The target was Globin, with this sequence: MTGTSKPEIPVLIYRYQGPRRNIGYTLSPFYLKEQPDVSMDDMLFIYAVDFDYIQPFLEKHYPLIDALTGESMEKFDPCWDNPLMKEAWLMILEDLEQHPVEELELRSFIERFTFWIRKHVHQADGIEVSGNL

The starting antibody Fv, numbered sequentially along each chain, was: VH: QITLKESGPTLVKPTQTLTLTCTFSGFRLRSSATGVSWIRQPPGKALEWLALIRYNDLTNNNPSLKSRLTVTKDTSKNQVVLTMTNMDPVDTATYYCARVYREPRLPYWGQGTLVTVSS VL: DIQMTQSPSSLSTSVGDRVTITCRASQGIKRYLAWYQQKPGKAPKLLIYEASTLQSGVASRFSGSGSGTDFTFTISSLQPEDVATYFCQQFVRQVFTFGQGTKLEIK

Folding the sequences together gives this model.
Amino acid sequence: MTGTSKPEIPVLIYRYQGPRRNIGYTLSPFYLKEQPDVSMDDMLFIYAVDFDYIQPFLEKHYPLIDALTGESMEKFDPCWDNPLMKEAWLMILEDLEQHPVEELELRSFIERFTFWIRKHVHQADGIEVSGNL
Amino acid sequence: QITLKESGPTLVKPTQTLTLTCTFSGFRLRSSATGVSWIRQPPGKALEWLALIRYNDLTNNNPSLKSRLTVTKDTSKNQVVLTMTNMDPVDTATYYCARVYREPRLPYWGQGTLVTVSS
Amino acid sequence: DIQMTQSPSSLSTSVGDRVTITCRASQGIKRYLAWYQQKPGKAPKLLIYEASTLQSGVASRFSGSGSGTDFTFTISSLQPEDVATYFCQQFVRQVFTFGQGTKLEIK
């Protein structure tokens, strides 16, 4: 019998100081063939205000073709699911590394973000960014 | 060609449980970029959103109805099933299923099925 | 909860006239608004999404504009086949909300 709290999605924070709520972006490993049940511990949540520092780096890759359906994704959609394939993520990580920031807290946030992406994209086909704004 | 069709009973009695099936073709509920939604419209009234289901069984239900709604899917049959408990005459409406697409919009709707709740 | 208020609730005008329908959101929804046409006994038909983008196959006399809380739908020259009820729709915070509708008739 478990007496421990159930797993929750980890939150990465830079400057968000509001109440706890799930308005922002959830990142999850993405698979082309069979979608497994992804553990909440393998997901990441980022509040909208903190994701602003990352979003432009994703937007550079649009328009994209949805690999599962062949449908065009003209731009990043803050209100819906945005799958990006591993190859796009590797380019995003390189671009983030080529734009170093001097402010310590933002630098730490970016480093933790890029570490999380590298950790989870390795065994996946990509990472999906799901907005609920 | 994308199509959706609602099927199920057209007459239920108060307190009974309604079960409706949406059968679709031309797409699969396996992409994170799409979903299926249930919407109803009482005769002569506005559309009311009921629920959304996605490829990974994540569901969002209308908060005012959430205790009465269950949505499930059967990917092998390209079907989504709505279950609504404790039906009441005010639930008389045409029930639609629709494909949800990016910029969230509903470009594809079933023809709808009228469900009458009456003694 | 975001509420959508359409104006007017009904409208009667002549073939060839310019028709304007407005939709107001109770909170800012950026450009995440769609417009639908619904004829009696039929499912809604998507006309416009993301405030101003015309859905494929939709006549160019239909257009939309606006952002934030105030949105406008326009038929540049009313045709007889445009008699219908028109709805706005938003989706933010994982909730679809529809306006109450505008019934359009010809004099």

Every structure was modelled, and whether an edit helped, hurt or left binding alone was computed rather than measured.

## Step 1: Both CDR3 loops

VH R99I, VH R102Y and VL V92I together ranked far worse than the start. VH R99 had formed a salt bridge with target E71. VH R102 had rested against target M73 and hydrogen-bonded to N82 and the backbones of K75 and D81, while VL V92 had touched target L133. The variant could not be placed reliably. Losing the arginines' polar network was a plausible cause, though no edit was isolated.

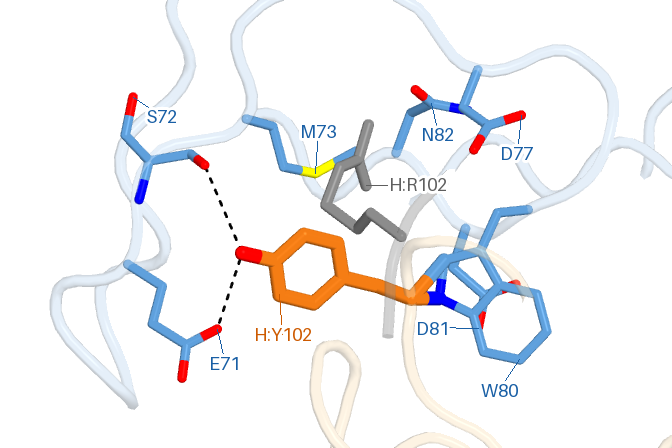
VH R102Y is shown near target M73, D81 and N82, with the old side chain gray, the new one orange and target residues blue. In every panel, a dashed line is a polar contact in that particular model; the description keeps to bonds found in a majority of the models.

## Step 2: A methyl in CDR-H1

VH A33G was predicted to diminish binding. The alanine had hydrogen-bonded to target W80 through its backbone. Glycine could in principle do the same, yet no dependable binding arrangement emerged. Its greater flexibility may have loosened the loop that presented this bond.

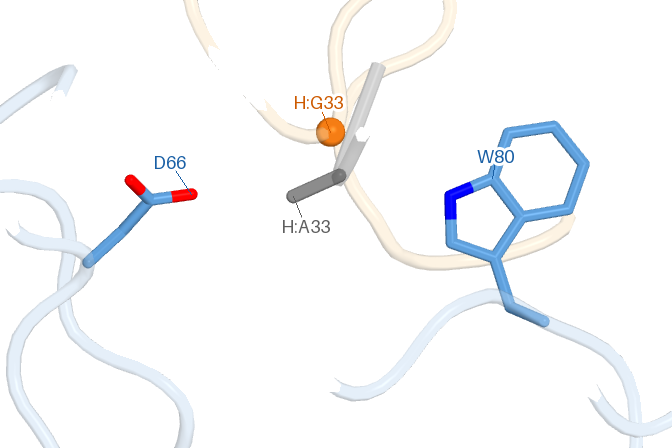
VH A33G is overlaid on the earlier pose beside target D66 and W80.

## Step 3: Edits across three loops

Combining VH S31T, VH R54L and VL Y32H was computed to be highly unfavorable. VH S31 had hydrogen-bonded to target D66 and touched L68, VH R54 had paired with target D81, and VL Y32 had lain against target P78 and C79. Leucine cannot replace a salt bridge, and histidine offers a smaller, more polar ring, but without a trustworthy model the blame could not be divided.

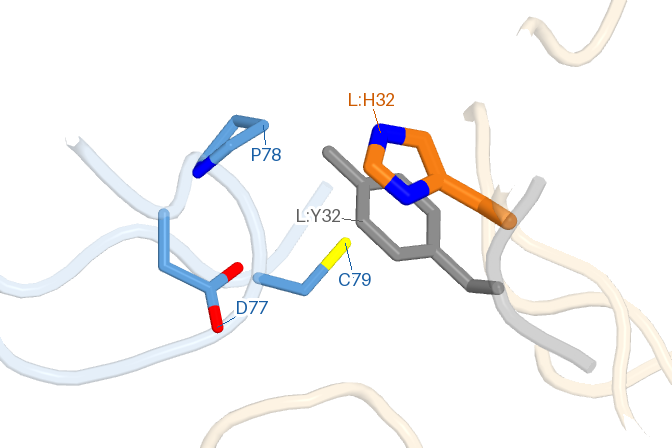
VL Y32H appears with target D77, P78 and C79.

## Step 4: Lysine in CDR-H3

VH Y101K ranked about level with the start, which remained the running best. The tyrosine had packed against and hydrogen-bonded to target E71, whereas lysine made no lasting contact. This suggested that the ring was dispensable, and that a nearby opposite charge did not guarantee a salt bridge.

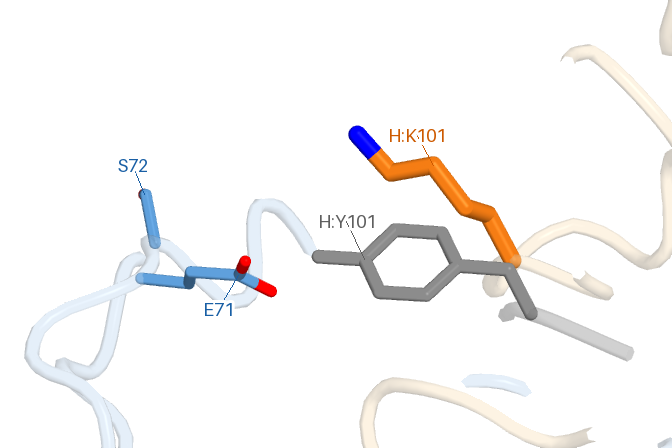
VH Y101K is drawn beside target E71 and S72.

## Step 5: Lysine in CDR-H2

VH L58K was predicted to boost binding and became the running best. Leucine had made no steady contact, but lysine formed salt bridges with target D81 and E128 and a hydrogen bond with S130. Its long, positively charged side chain apparently suited an acidic patch that leucine could not engage.

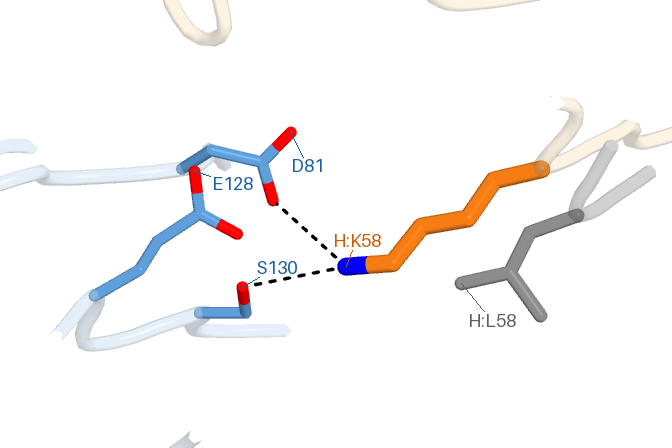
VH L58K is shown with target D81, E128 and S130.

## Step 6: CDR-H1 and CDR-L3

VH S32Y, VH A33V and VL V92T were together superior by the score, and all were carried forward. VH S32 had hydrogen-bonded to target E128. The tyrosine instead nestled against target F30, D66, L68, M73 and P83, bonded through its backbone to D66 and W80, and hydrogen-bonded to the A67 backbone. VH V33 traded alanine's backbone bond to target W80 for packing against E71 and M73. VL T92 settled against target L133, which valine had by then only grazed.

Nearby, VH S31 gained contacts with target T69 and E71, while VH Y101 lost its hydrogen bond to E71. Fuller coverage of nonpolar surface may have helped, but the credit belonged to the combination.

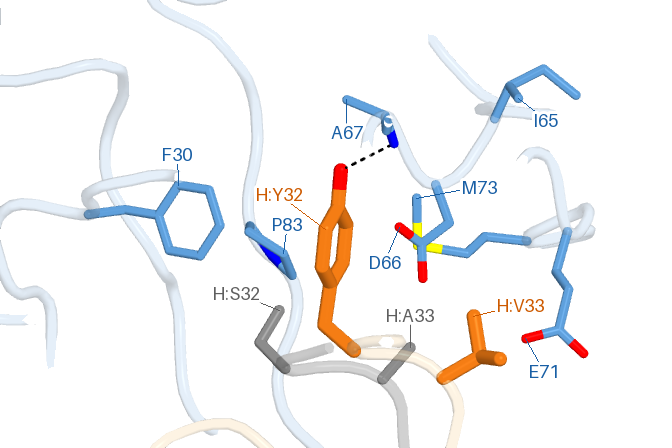
VH S32Y and VH A33V appear among target F30, D66, E71, M73 and P83.

## Step 7: A hydroxyl in CDR-L3

The VL F91Y variant was expected to be a weaker binder than the running best. Phenylalanine had packed against target C79 and W80, but tyrosine only brushed C79. The added hydroxyl probably fitted poorly in this nonpolar spot, since burying a polar group without a partner is costly.

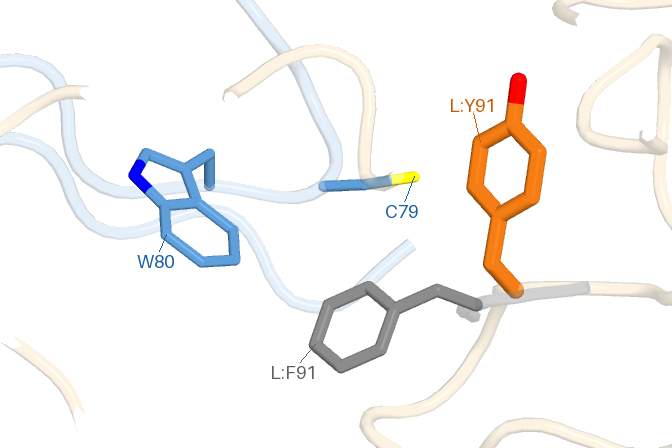
VL F91Y is drawn with target C79 and W80.

## Step 8: Leucine in CDR-H2

VH N56L ranked better and joined the running best. Asparagine had only skimmed target D81 and E128, whereas leucine packed against Q35. VH R30 and VH Y55 also gained contact with target L68, although VH S31 lost target T69 and E71, and VH Y32 lost target M73. Glutamine has a nonpolar stem that leucine can lean on, so the benefit may have come from that packing, the neighboring adjustments, or both.

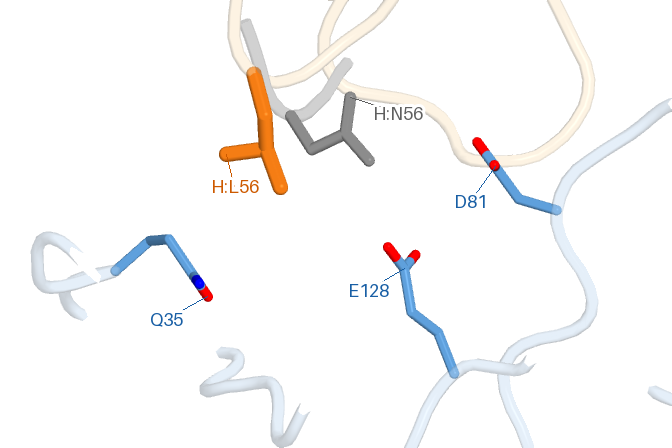
VH N56L is shown near target Q35, D81 and E128.

## Step 9: The CDR-H3 proline

VH P104S was computed to be roughly neutral and was not kept. Proline had sat against target C79 and W80, while serine scarcely reached C79. The contacts did not explain why losing this packing cost so little.

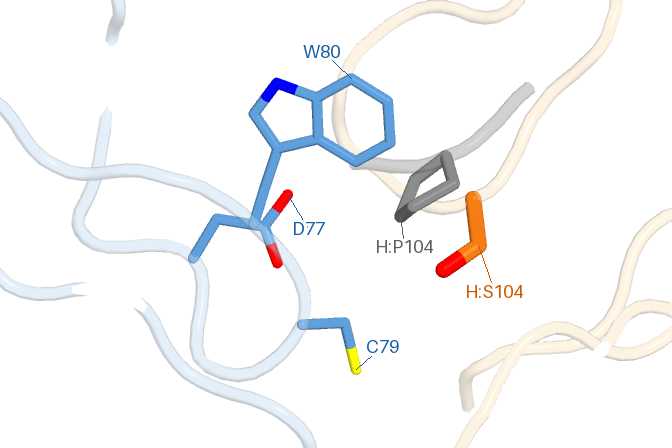
VH P104S appears beside target D77, C79 and W80.

## Step 10: A hydroxyl in CDR-L1

VL Y32F left predicted binding essentially unchanged, and the running best kept tyrosine. Both rings lay against target P78 and C79, suggesting that the aromatic surface did the work and the hydroxyl added little.

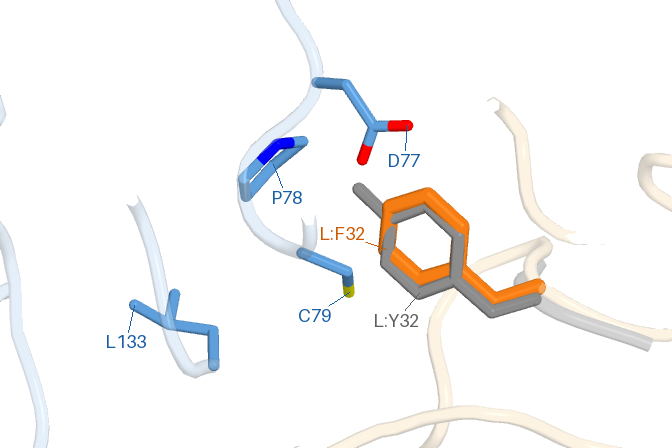
VL Y32F is drawn with target D77, P78, C79 and L133.

## Step 11: Two serines and a phenylalanine

VH Y32S, VH P104S and VL Y32F together ranked about even with the running best and were not adopted. VH S32 gave up tyrosine's broad packing but touched target D81 and hydrogen-bonded to E128. VH V33 exchanged its own packing for a backbone bond to target W80. VH S104 made only glancing contact, and VL F32 preserved the ring's contacts. The alternative polar interactions may have offset the losses.

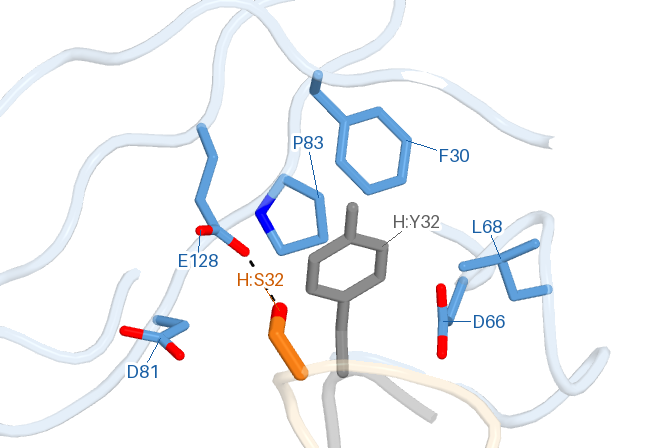
VH Y32S is shown among target F30, D66, L68, D81, P83 and E128.

## Step 12: Arginine in CDR-H1

VH Y32R was inferior by the score. Arginine retained contact with target F30, P83 and W80 and added a salt bridge to E128, but lost D66 and L68. VH Y55 also left target L68. Because serine had been tolerated in step 11, the missing ring seemed an incomplete explanation. Holding a bulky charged group beside nonpolar residues may have cost more than the salt bridge returned.

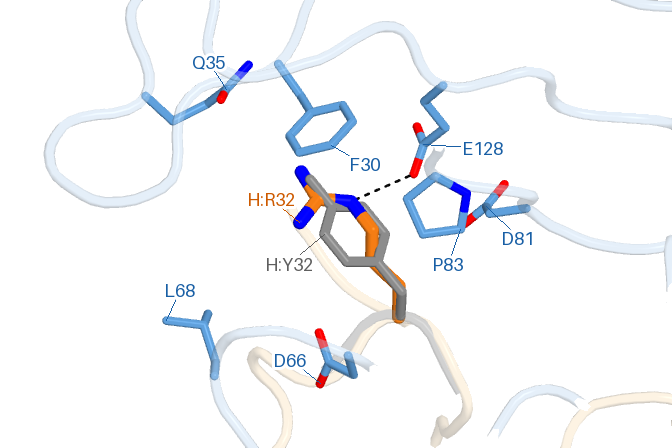
VH Y32R appears with target F30, D66, L68, P83 and E128.

## Step 13: Two asparagines and a glycine

VH S31N, VH E103G and VL R93N were jointly predicted to diminish binding sharply. VH N31 touched target T69 in place of serine's hydrogen bond to D66. VH R30 and VH Y32 lost packing against target L68 and D66, respectively. VH G103 and VL N93 kept their backbone bonds to target D77 and L133. A disturbed CDR-H1 or a more flexible CDR-H3 could have contributed, but these modest changes did not clearly explain so large a drop.

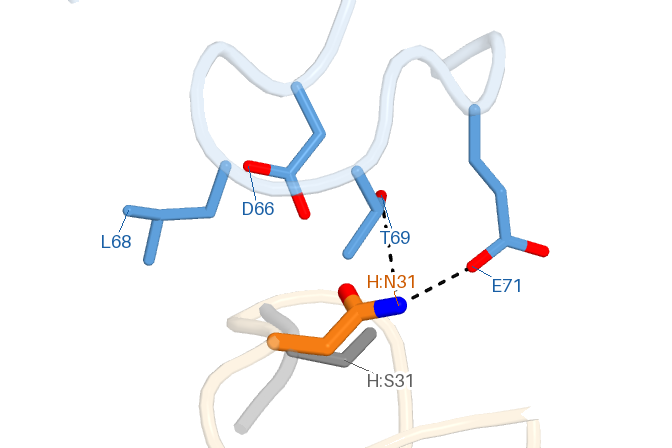
VH S31N is drawn near target D66, L68, T69 and E71.

## Step 14: Size and charge

With VH S31I, VH V100F and VL Y32R, the design was expected to be a much weaker binder. The original residues had engaged target D66, W80 and the P78–C79 pair, respectively, and the variant's placement was uncertain. Isoleucine lacked serine's hydroxyl, phenylalanine might have crowded target W80, and arginine put a charge where neutral rings had served. Any of these could have mattered.

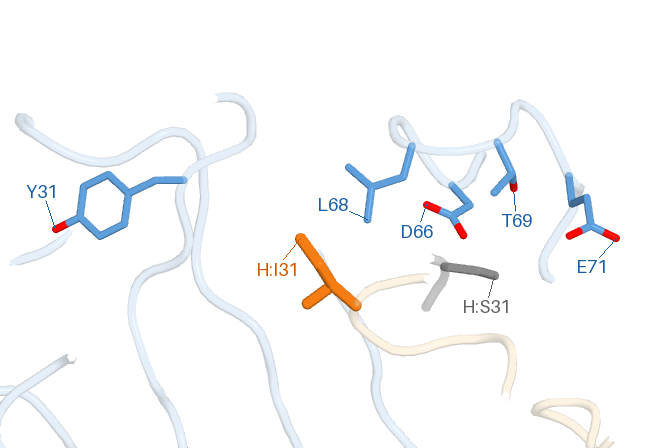
VH S31I is overlaid on the earlier pose near target Y31, D66, L68, T69 and E71.

## Step 15: Smaller VH side chains

VH Y32S, VH V33A and VH P104S were together comparable to the running best by the score, and were not retained. All three positions went from packing to marginal contact, and VH R30 and VH Y55 lost target L68. The contacts did not explain this tolerance, which cautioned against crediting step 6 to the larger VH side chains alone.

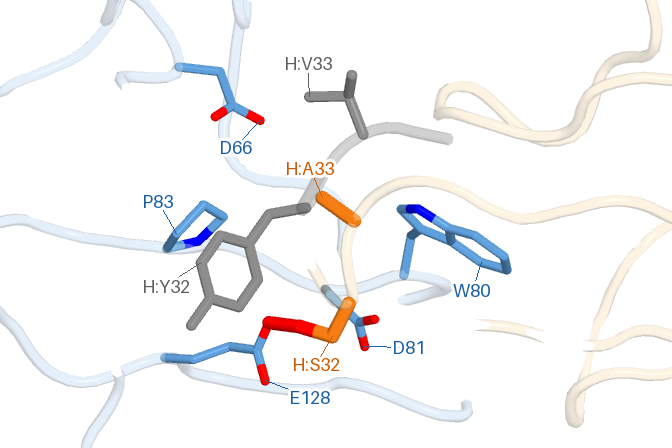
VH Y32S and VH V33A appear near target D66, W80 and D81, with the old binder laid onto the new pose.

## Step 16: The edge of CDR-H1

VH R28S was predicted to preserve binding and was not taken forward. Neither residue made a lasting target contact, which probably explained the indifference. VH Y32 meanwhile exchanged packing against target D66 for contacts with D81 and E128.

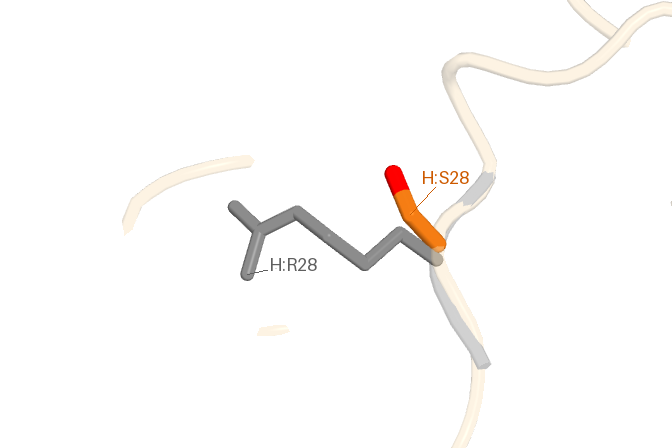
VH R28S is shown with no target residue close enough to draw.

## The overall best

The best design came from step 8 and carried VH S32Y, VH A33V, VH N56L, VH L58K and VL V92T. It ranked far better than the start, and its interface was modelled with confidence.

Its sequence was: VH: QITLKESGPTLVKPTQTLTLTCTFSGFRLRSYVTGVSWIRQPPGKALEWLALIRYLDKTNNNPSLKSRLTVTKDTSKNQVVLTMTNMDPVDTATYYCARVYREPRLPYWGQGTLVTVSS VL: DIQMTQSPSSLSTSVGDRVTITCRASQGIKRYLAWYQQKPGKAPKLLIYEASTLQSGVASRFSGSGSGTDFTFTISSLQPEDVATYFCQQFTRQVFTFGQGTKLEIK

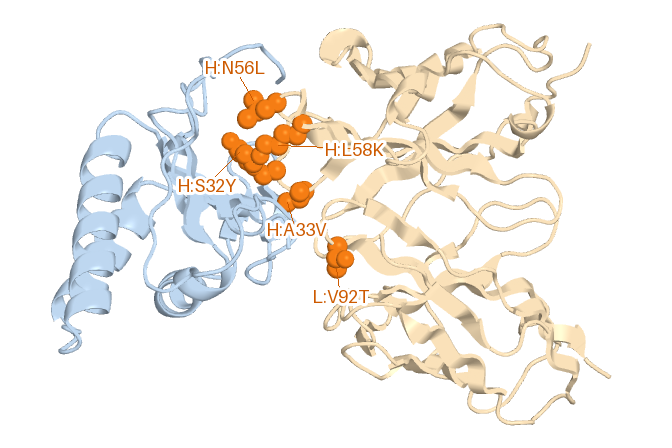
The whole final complex is shown with the target pale blue, the binder pale orange and side chains that differ from the start as orange spheres.

## What the predictions favored

The predictions favored a nonpolar cradle around target P78, C79 and W80, supplied by VH L52, VH V100, VH P104, VL Y32 and VL F91. Phenylalanine was preferred to tyrosine at VL 91, either ring served at VL 32, and VH 104 tolerated serine.

Around that cradle, they favored complementary charges: VH K58 with target D81 and E128, VH R54 with target D81, VH R99 with target E71, and VL E50 with target K75. VH R102 added hydrogen bonds. Of these, only VH K58 was supported by an isolated edit. Leucine at VH 56, against target Q35, had similarly direct support.

In CDR-H1, the best model used VH S31 to hydrogen-bond to target D66, VH Y32 to cover target F30, L68 and P83, and VH V33 to meet target E71 and M73, although smaller residues at VH 32 and 33 were tolerated in combination.

The single edits to avoid were glycine at VH 33, arginine at VH 32 and tyrosine at VL 91. Combinations that replaced VH S31 or the interface arginines were strongly disfavored, though the responsible edits remained unresolved.